The target is an anti-sigma factor antagonist, or one domain of it: MALTGDLDMASAENVRDVLYSALNDGTGDLVLNLSGLTFCDATGLGVIMGAHRRAARLGRRLVLQDVPRHLERVLVATRLNGVLEIESSVTEGDGSPQPALGLCEDTAGRYR

The starting design is a 73-residue minibinder: QPMKEYFKKQRPKMIEKLKKQGYDVNDLLKYAEYDKKTGELTVKERPPFIKDDDRQDEIYGALRVQYNLYLNP

Computed backbone of the complex, before any changes:
Amino acid sequence: MALTGDLDMASAENVRDVLYSALNDGTGDLVLNLSGLTFCDATGLGVIMGAHRRAARLGRRLVLQDVPRHLERVLVATRLNGVLEIESSVTEGDGSPQPALGLCEDTAGRYR
Amino acid sequence: QPMKEYFKKQRPKMIEKLKKQGYDVNDLLKYAEYDKKTGELTVKERPPFIKDDDRQDEIYGALRVQYNLYLNP
Repeated sequence: MALTGDLDMASAENVRDVLYSALNDGTGDLVLNLSGLTFCDATGLGVIMGAHRRAARLGRRLVLQDVPRHLERVLVATRLNGVLEIESSVTEGDGSPQPALGLCEDTAGRYR
Repeated sequence: QPMKEYFKKQRPKMIEKLKKQGYDVNDLLKYAEYDKKTGELTVKERPPFIKDDDRQDEIYGALRVQYNLYLNP
């Protein structure tokens, strides 16, 4: 599934409802494509963290795909890149050779 | 830069919104422990004013973001 636009205090409730519905109704990993996400604040990251932990309680995984560079910087700065499961479709596009994959693997996004 | 400045400005708005919803941040922090080394905010005991695990995880997730921005240089 994909998120587009802003994820902030104004949109958080709607995005939470969509994410939780997808987690409740589906099976396997939930892949969340973030390539269209233009902005995310602390409330928005709280929603993503809540969905991450709900997925774990359901025996599922929330996997973030195509994380924009501006959000990747936030995830690294907040140390959430070690908690959240981030799939890099890293053939190229942002010019990154993949230090982010190493960070994700080291901390594995374990459920604590 | 603009990310840190925005989150700094957003922090009091987030605290006010939580308080209007019945969630005083000072009380929330009494039930949690922050680990500077890992950046984790661990809920030690569910606060009595939070009704479910999903809401708890969302609230403490947002607080964790704010903590990590200002405690991890």

The site is mostly helical. Its middle is formed by the target's Ala42, Thr43, Leu45, Gly46, Val47, Met49 and Gly50. Arg16, Arg53, Arg54 and Arg57 make a basic flank along with Tyr20, while Val74, Thr78, Leu80 and the loop residue Arg79 form another patch, and Met9 lies in a separate loop. The binder meets this surface mainly with its fourth helix. Every structure and binding outcome here is computed, and none has been measured. Each variant is compared with the incumbent, the best design so far, and every replacement is in the binder.

The first variant pairs Arg11→Asn with Lys17→Tyr and is predicted to boost binding. Loop position 11 has no steady target contact either way. In the second helix, Lys17 hydrogen-bonds to the backbone of the target's Met9, whereas the tyrosine packs against Met9 and Thr43. The pose shifts, bringing the binder's Leu69 onto the target's Val74 and loosening contacts made by the first helix. The ring's broad surface plausibly helps, although its effect is not isolated. Both replacements are carried forward.

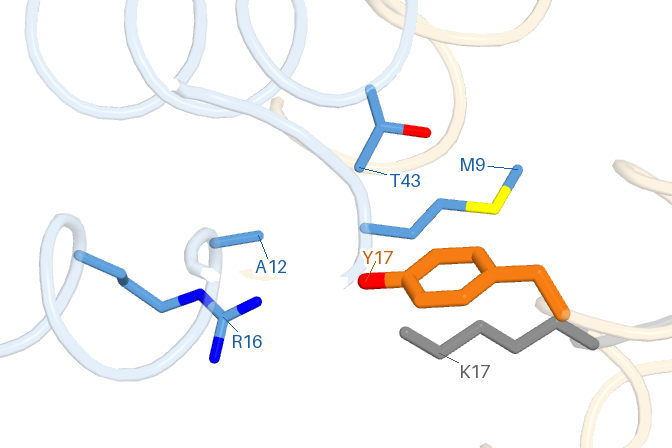
Lys17→Tyr beside the target's Met9, Ala12, Arg16 and Thr43, with the old side chain gray, the new one orange and target residues blue. Throughout, dashed lines are the polar contacts of just the one model drawn; some don't hold up in repeat predictions, and the text doesn't count them.

Lys13→Gln leaves predicted binding essentially unchanged. Both side chains rest on the target's Met9 from the second helix, so this contact seems not to need a positive charge. The incumbent stays.

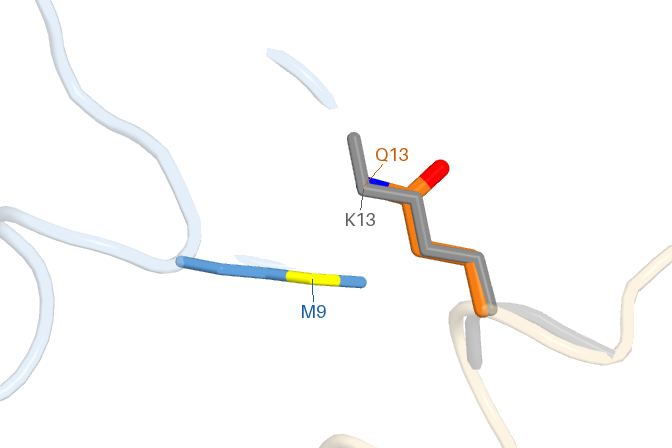
Lys13→Gln beside the target's Met9.

With Gln66→Asp, predicted binding again holds level. The shorter, acidic side chain packs on the target's Ala42 from the fourth helix, as glutamine does, and is not adopted.

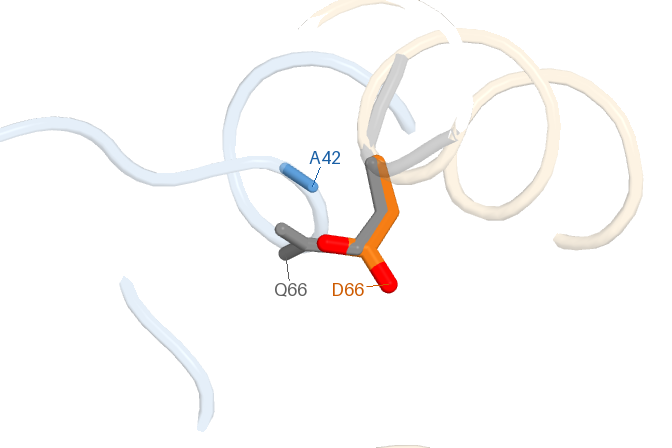
Gln66→Asp beside the target's Ala42.

Arg64→Met and Leu69→Phe, both in the fourth helix, are together predicted to diminish binding sharply. Methionine packs on the target's Met49 and Val83, which arginine only grazes, but phenylalanine keeps Thr78 while losing Val74. The binder moves, and its Tyr17 leaves the target's Met9 and Thr43. The new hydrophobic contacts appear to come at the expense of the overall fit, and the pair is discarded.

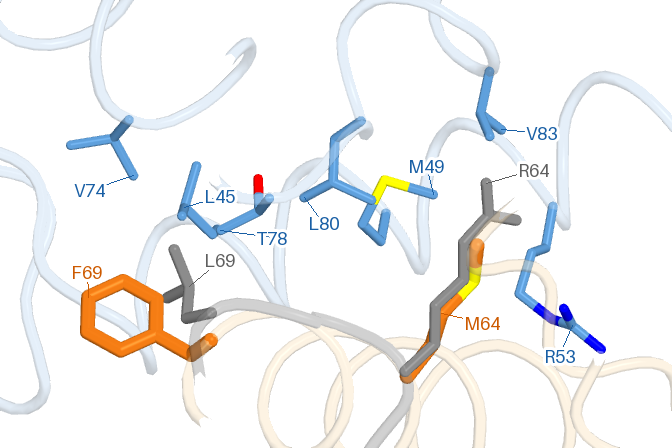
Arg64→Met and Leu69→Phe near the target's Met49, Val74, Thr78 and Val83, with the old binder laid onto the new pose.

A steep fall in predicted binding follows Gln66→Arg with Leu69→Ile. In the incumbent, Gln66 touches the target's Ala42, and Leu69 its Val74 and Thr78; the variant cannot be placed on the target with confidence. A long cation or a branch close to the backbone could each disturb the fit, but the two cannot be told apart. Neither is kept.

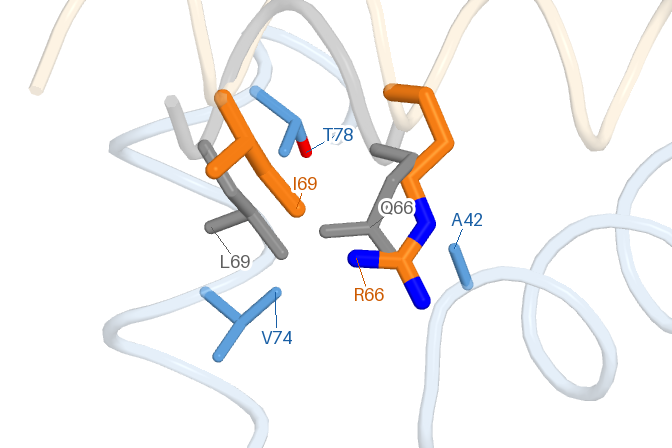
Gln66→Arg and Leu69→Ile with the target's Ala42, Val74 and Thr78.

Asp54→Glu combined with Glu58→Lys is predicted to diminish binding severely. On the incumbent's fourth helix, Asp54 forms salt bridges with the target's Arg54 and Arg57, while Glu58 pairs with Arg16 and lies across Gly46 and Val47. No reliable pose emerges for the variant, which is dropped. The charge reversal is the likelier cause, since it would set a lysine against an arginine.

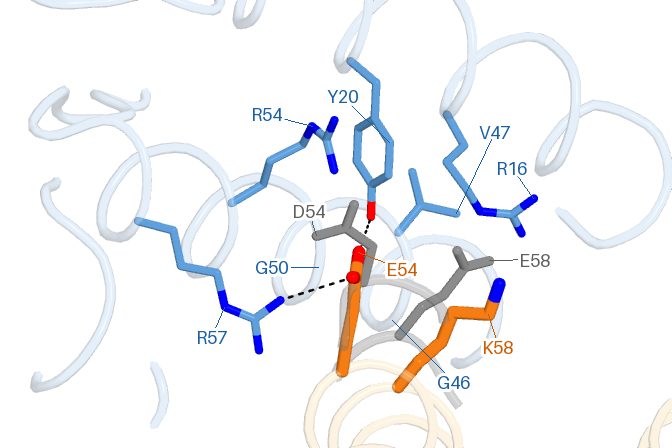
Asp54→Glu and Glu58→Lys with the target's Arg16, Gly46, Val47, Arg54 and Arg57.

For Arg55→His with Glu58→Leu, the prediction is also a large loss of binding. The binder's Arg55 sits near the like charge of the target's Arg16, so removing it might ease repulsion, but leucine cannot reproduce the salt bridge of Glu58. The pose becomes uncertain, and the incumbent stands.

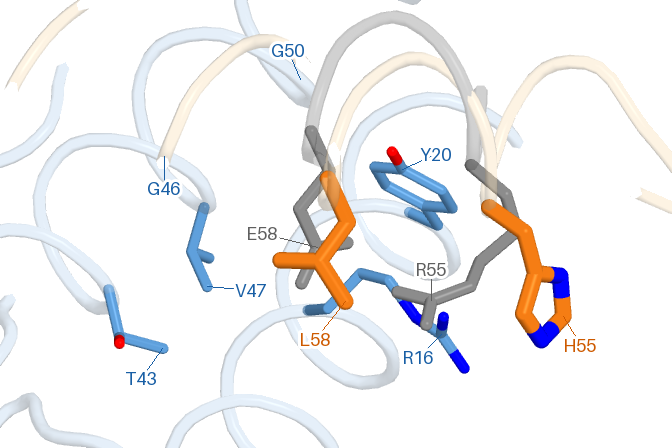
Arg55→His and Glu58→Leu with the target's Arg16, Gly46 and Val47.

Arg64→Ile and Leu69→Tyr greatly diminish predicted binding. Arg64 makes only glancing contacts, whereas Leu69 is seated on the target's Val74 and Thr78, where a larger, polar ring may fit badly. With no dependable pose for the variant, that remains a conjecture. Both are rejected.

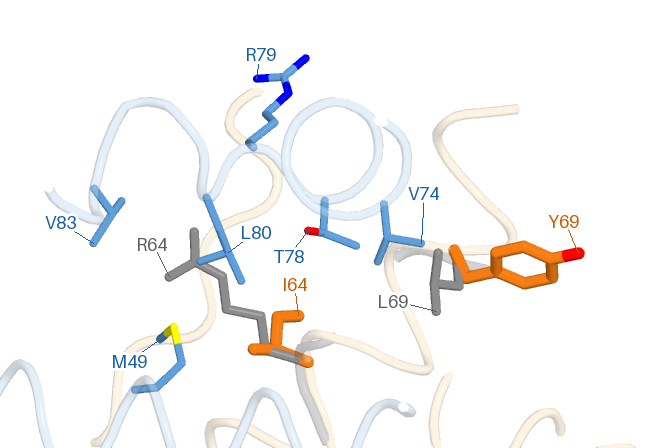
Arg64→Ile and Leu69→Tyr near the target's Met49, Val74, Thr78 and Leu80, with the variant laid onto the earlier pose.

Thr38→Lys makes no appreciable difference to predicted binding. This loop position only brushes the target's Arg79 with either side chain, and threonine stays.

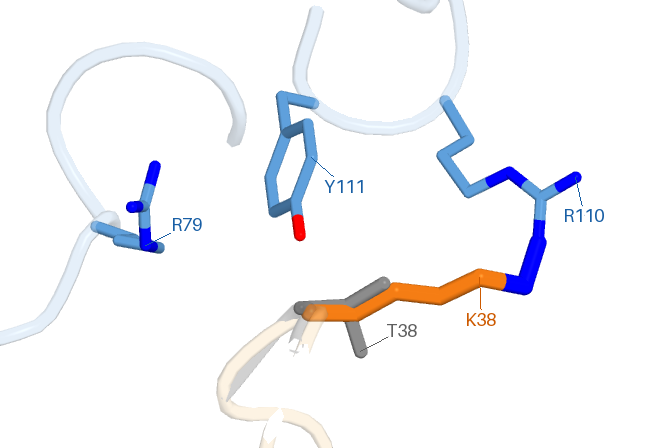
Thr38→Lys near the target's Arg79, Arg110 and Tyr111.

Gly61→Thr is predicted to boost binding strongly. Glycine, midway along the fourth helix, scarcely reaches the target's Gly46 and Met49; threonine packs against both and against Leu80. A target glycine leaves room on a helix surface, and a compact side chain probably fills that space. Elsewhere, the binder's Tyr17 gains a hydrogen bond to the target's Arg16, its Arg64 gains one to the Thr78 backbone, and its Asp53 packs on Arg53. The binder's Asp57 loses its bridge to Arg57, and Asn68 leaves Thr78. This variant becomes the incumbent.

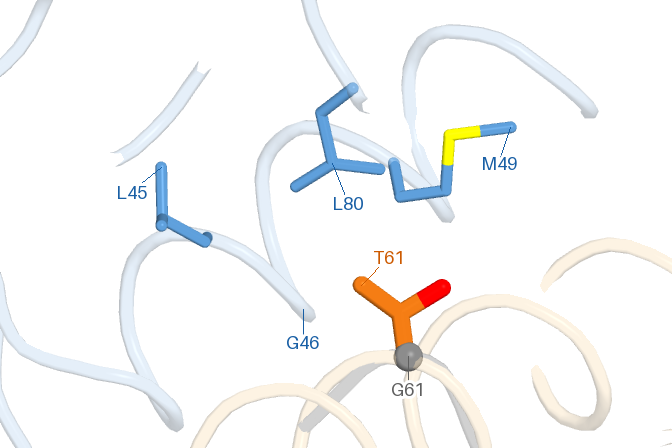
Gly61→Thr among the target's Leu45, Gly46, Met49 and Leu80, with the old binder laid onto the new pose.

Gln66→Ile is predicted to diminish binding markedly. Isoleucine still packs on the target's Ala42, but the pose shifts, and the newly gained contacts of the binder's Tyr17 and Asp53 disappear. Since aspartate was tolerated earlier, the position may prefer a polar side chain to a branched hydrocarbon, although the local contact does not show why. Glutamine is retained.

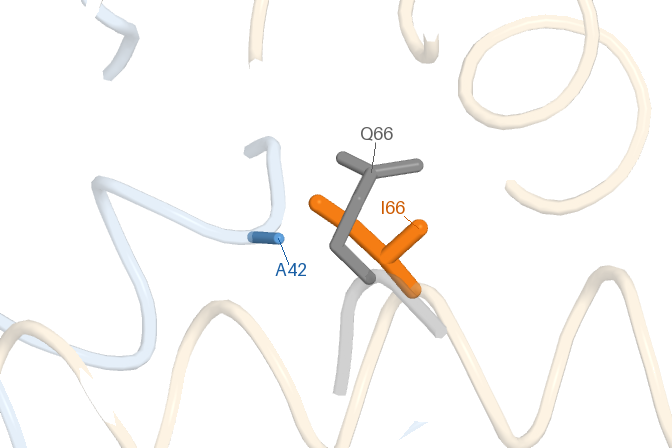
Gln66→Ile beside the target's Ala42.

Predicted binding is indifferent to Pro73→Leu. Neither residue makes steady contact with the target from the binder's C-terminus, so the incumbent is unchanged.

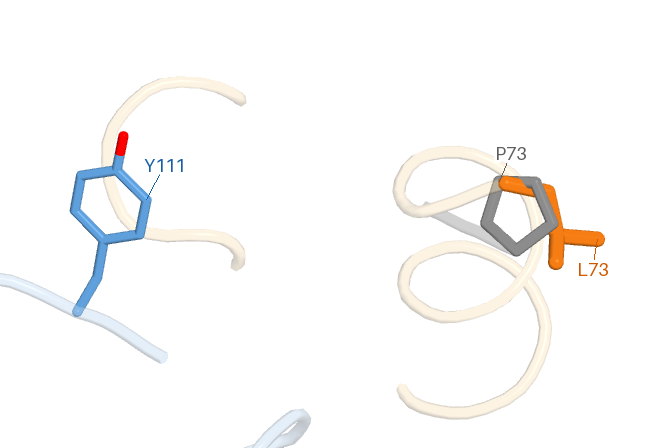
Pro73→Leu with the target's Tyr111.

Lys13→Glu together with Asp54→Glu gives a boost in predicted binding. Position 13 still packs on the target's Met9. Glu54 preserves the salt bridges to the target's Arg54 and Arg57 and the packing on Gly50, and it also reaches Tyr20 and Arg53, while the binder's Tyr17 loses its hydrogen bond to Arg16. The longer acid may suit the basic flank, but the extra negative charge at 13 could contribute too. Both are carried forward, and the result reinforces the suspicion that Lys58 spoiled the earlier variant containing Glu54.

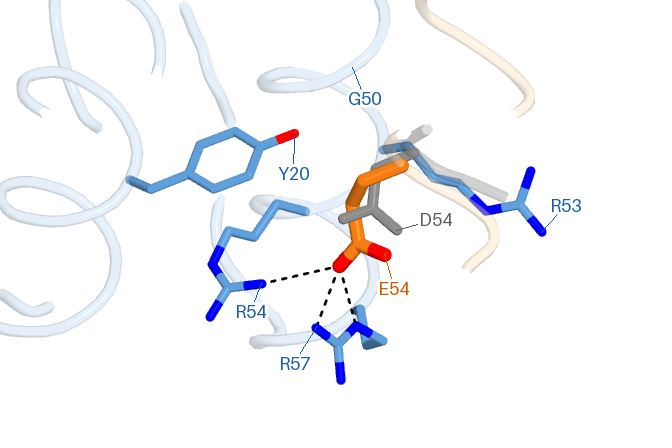
Asp54→Glu among the target's Tyr20, Gly50, Arg53, Arg54 and Arg57.

The variant with Glu58→Asp and Leu69→Phe suffers a heavy drop in predicted binding. It has no trustworthy pose and is set aside. Aspartate keeps the charge but may be too short to reach the target's Arg16 while covering Gly46 and Val47. Phenylalanine at 69, facing Val74 and Thr78, has already appeared in one poor variant, so either replacement could be responsible.

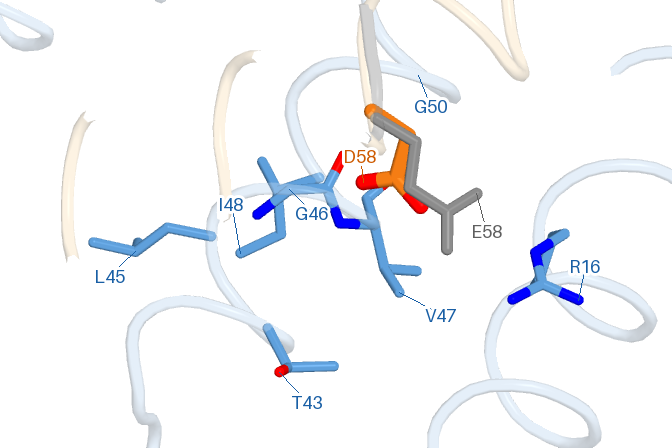
Glu58→Asp with the target's Arg16, Gly46 and Val47, the variant laid onto the earlier pose.

Asp27→Glu with Thr38→Lys is predicted to diminish binding. Position 27, in the third helix, stays clear of the target. Position 38 now hydrogen-bonds to the target's Arg79 through its backbone, and lysine keeps that bond. The contacts do not explain the loss, especially as Lys38 alone was neutral on an earlier incumbent. The pair is not kept.

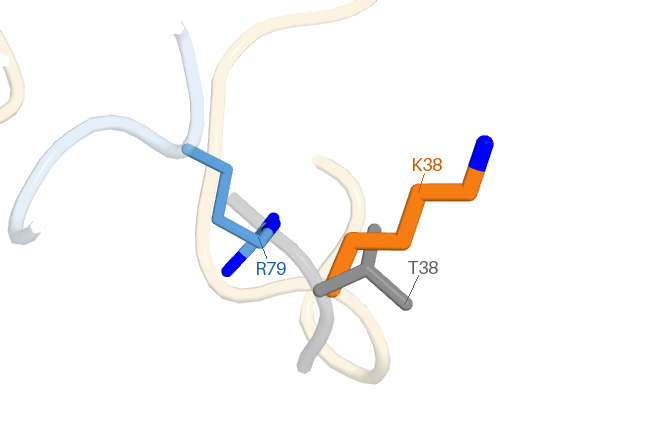
Thr38→Lys beside the target's Arg79.

Asp57→Ser and Glu58→Tyr are predicted to diminish binding drastically. They remove the acids that pair with the target's Arg53 and Arg16, respectively, and no convincing pose remains. Losing charge complementarity is a reasonable explanation, with tyrosine's bulk another possibility. The incumbent holds.

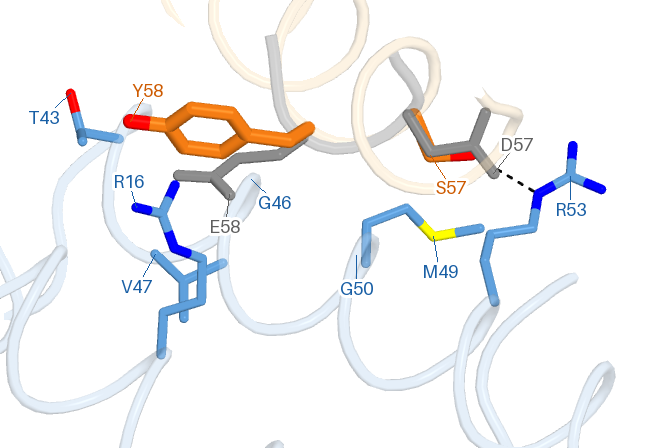
Asp57→Ser and Glu58→Tyr with the target's Arg16, Gly46, Val47 and Arg53.

After Arg64→Ser, predicted binding is about the same. Arginine hydrogen-bonds to the backbone of the target's Thr78 but sits near the like charge of Arg79; serine gives up both and touches Tyr111 and Arg112. The binder's Glu40 loses its salt bridge to Arg79 and Thr61 leaves Leu80, while Val65 gains Leu45. These changes may roughly cancel. Arginine stays, but its apparent dispensability points toward position 69 in the earlier paired losses.

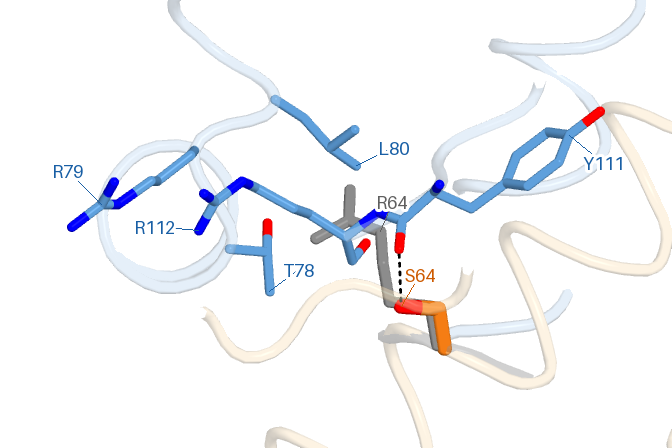
Arg64→Ser near the target's Thr78, Arg79, Tyr111 and Arg112.

Combining Ala62→Glu with Pro73→Phe is predicted to diminish binding substantially. Ala62, in the fourth helix, lightly touches the target's Ala42, Thr43 and Gly46. Glutamate packs on the first two and hydrogen-bonds to Thr43, while the terminal phenylalanine just grazes Ala77. The binder's Glu40 bridge and its Thr61 contact with Leu80 are lost, but they also vanish in the neutral Ser64 variant and so explain little. Crowding a charge between the helices may be costly, though that is not isolated. Neither replacement is adopted.

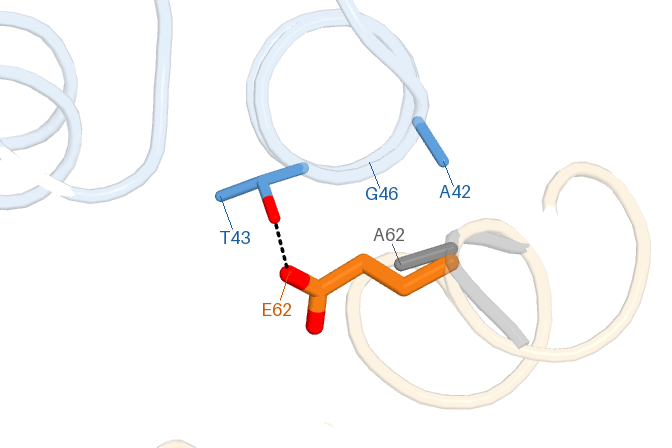
Ala62→Glu beside the target's Ala42, Thr43 and Gly46.

The best design overall carries Arg11→Asn, Lys13→Glu, Lys17→Tyr, Asp54→Glu and Gly61→Thr. It has a confidently modelled interface and is predicted to bind far better than the starting design. Its sequence is: QPMKEYFKKQNPEMIEYLKKQGYDVNDLLKYAEYDKKTGELTVKERPPFIKDDERQDEIYTALRVQYNLYLNP

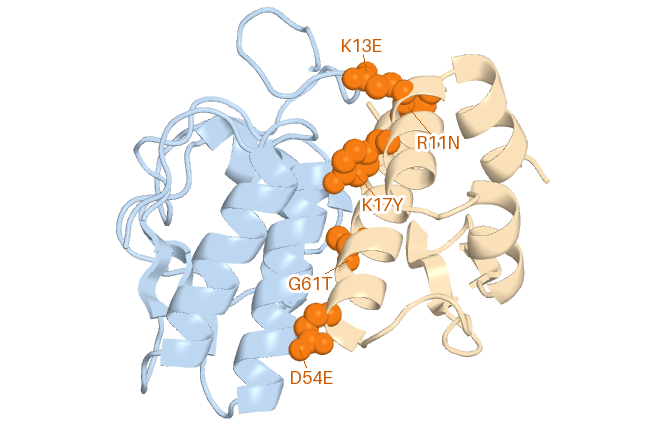
The final complex, with the target pale blue, the binder pale orange and the side chains that differ from the start as orange spheres.

For this target, the predictions favor a helix with acids at one end and compact packing residues along the rest. The binder's Asp53, Glu54, Asp57 and Glu58 face the target's arginines, with Glu54 bridging to Arg54 and Arg57, and Glu58 to Arg16. Threonine at 61, against the target's Gly46, Met49 and Leu80, is the one gain traced to a single replacement. Further along, Val65 covers the target's Ala42 and Thr78, and Leu69 suits Val74 and Thr78. From the second helix, Tyr17 adds an aromatic contact with the target's Met9 and Thr43.

The predictions argue against replacing Glu58 or Leu69: every variant that changes either fares much worse, although each also carries a second replacement. They favor glutamine or aspartate over isoleucine at 66 and, more tentatively, keeping 62 small. Position 13 accepts charged or neutral polar side chains, 64 tolerates serine, and 73 tolerates leucine. Extra contacts alone are a poor guide, and the favored replacements add packing while keeping the binder's acids paired with the target's basic flank.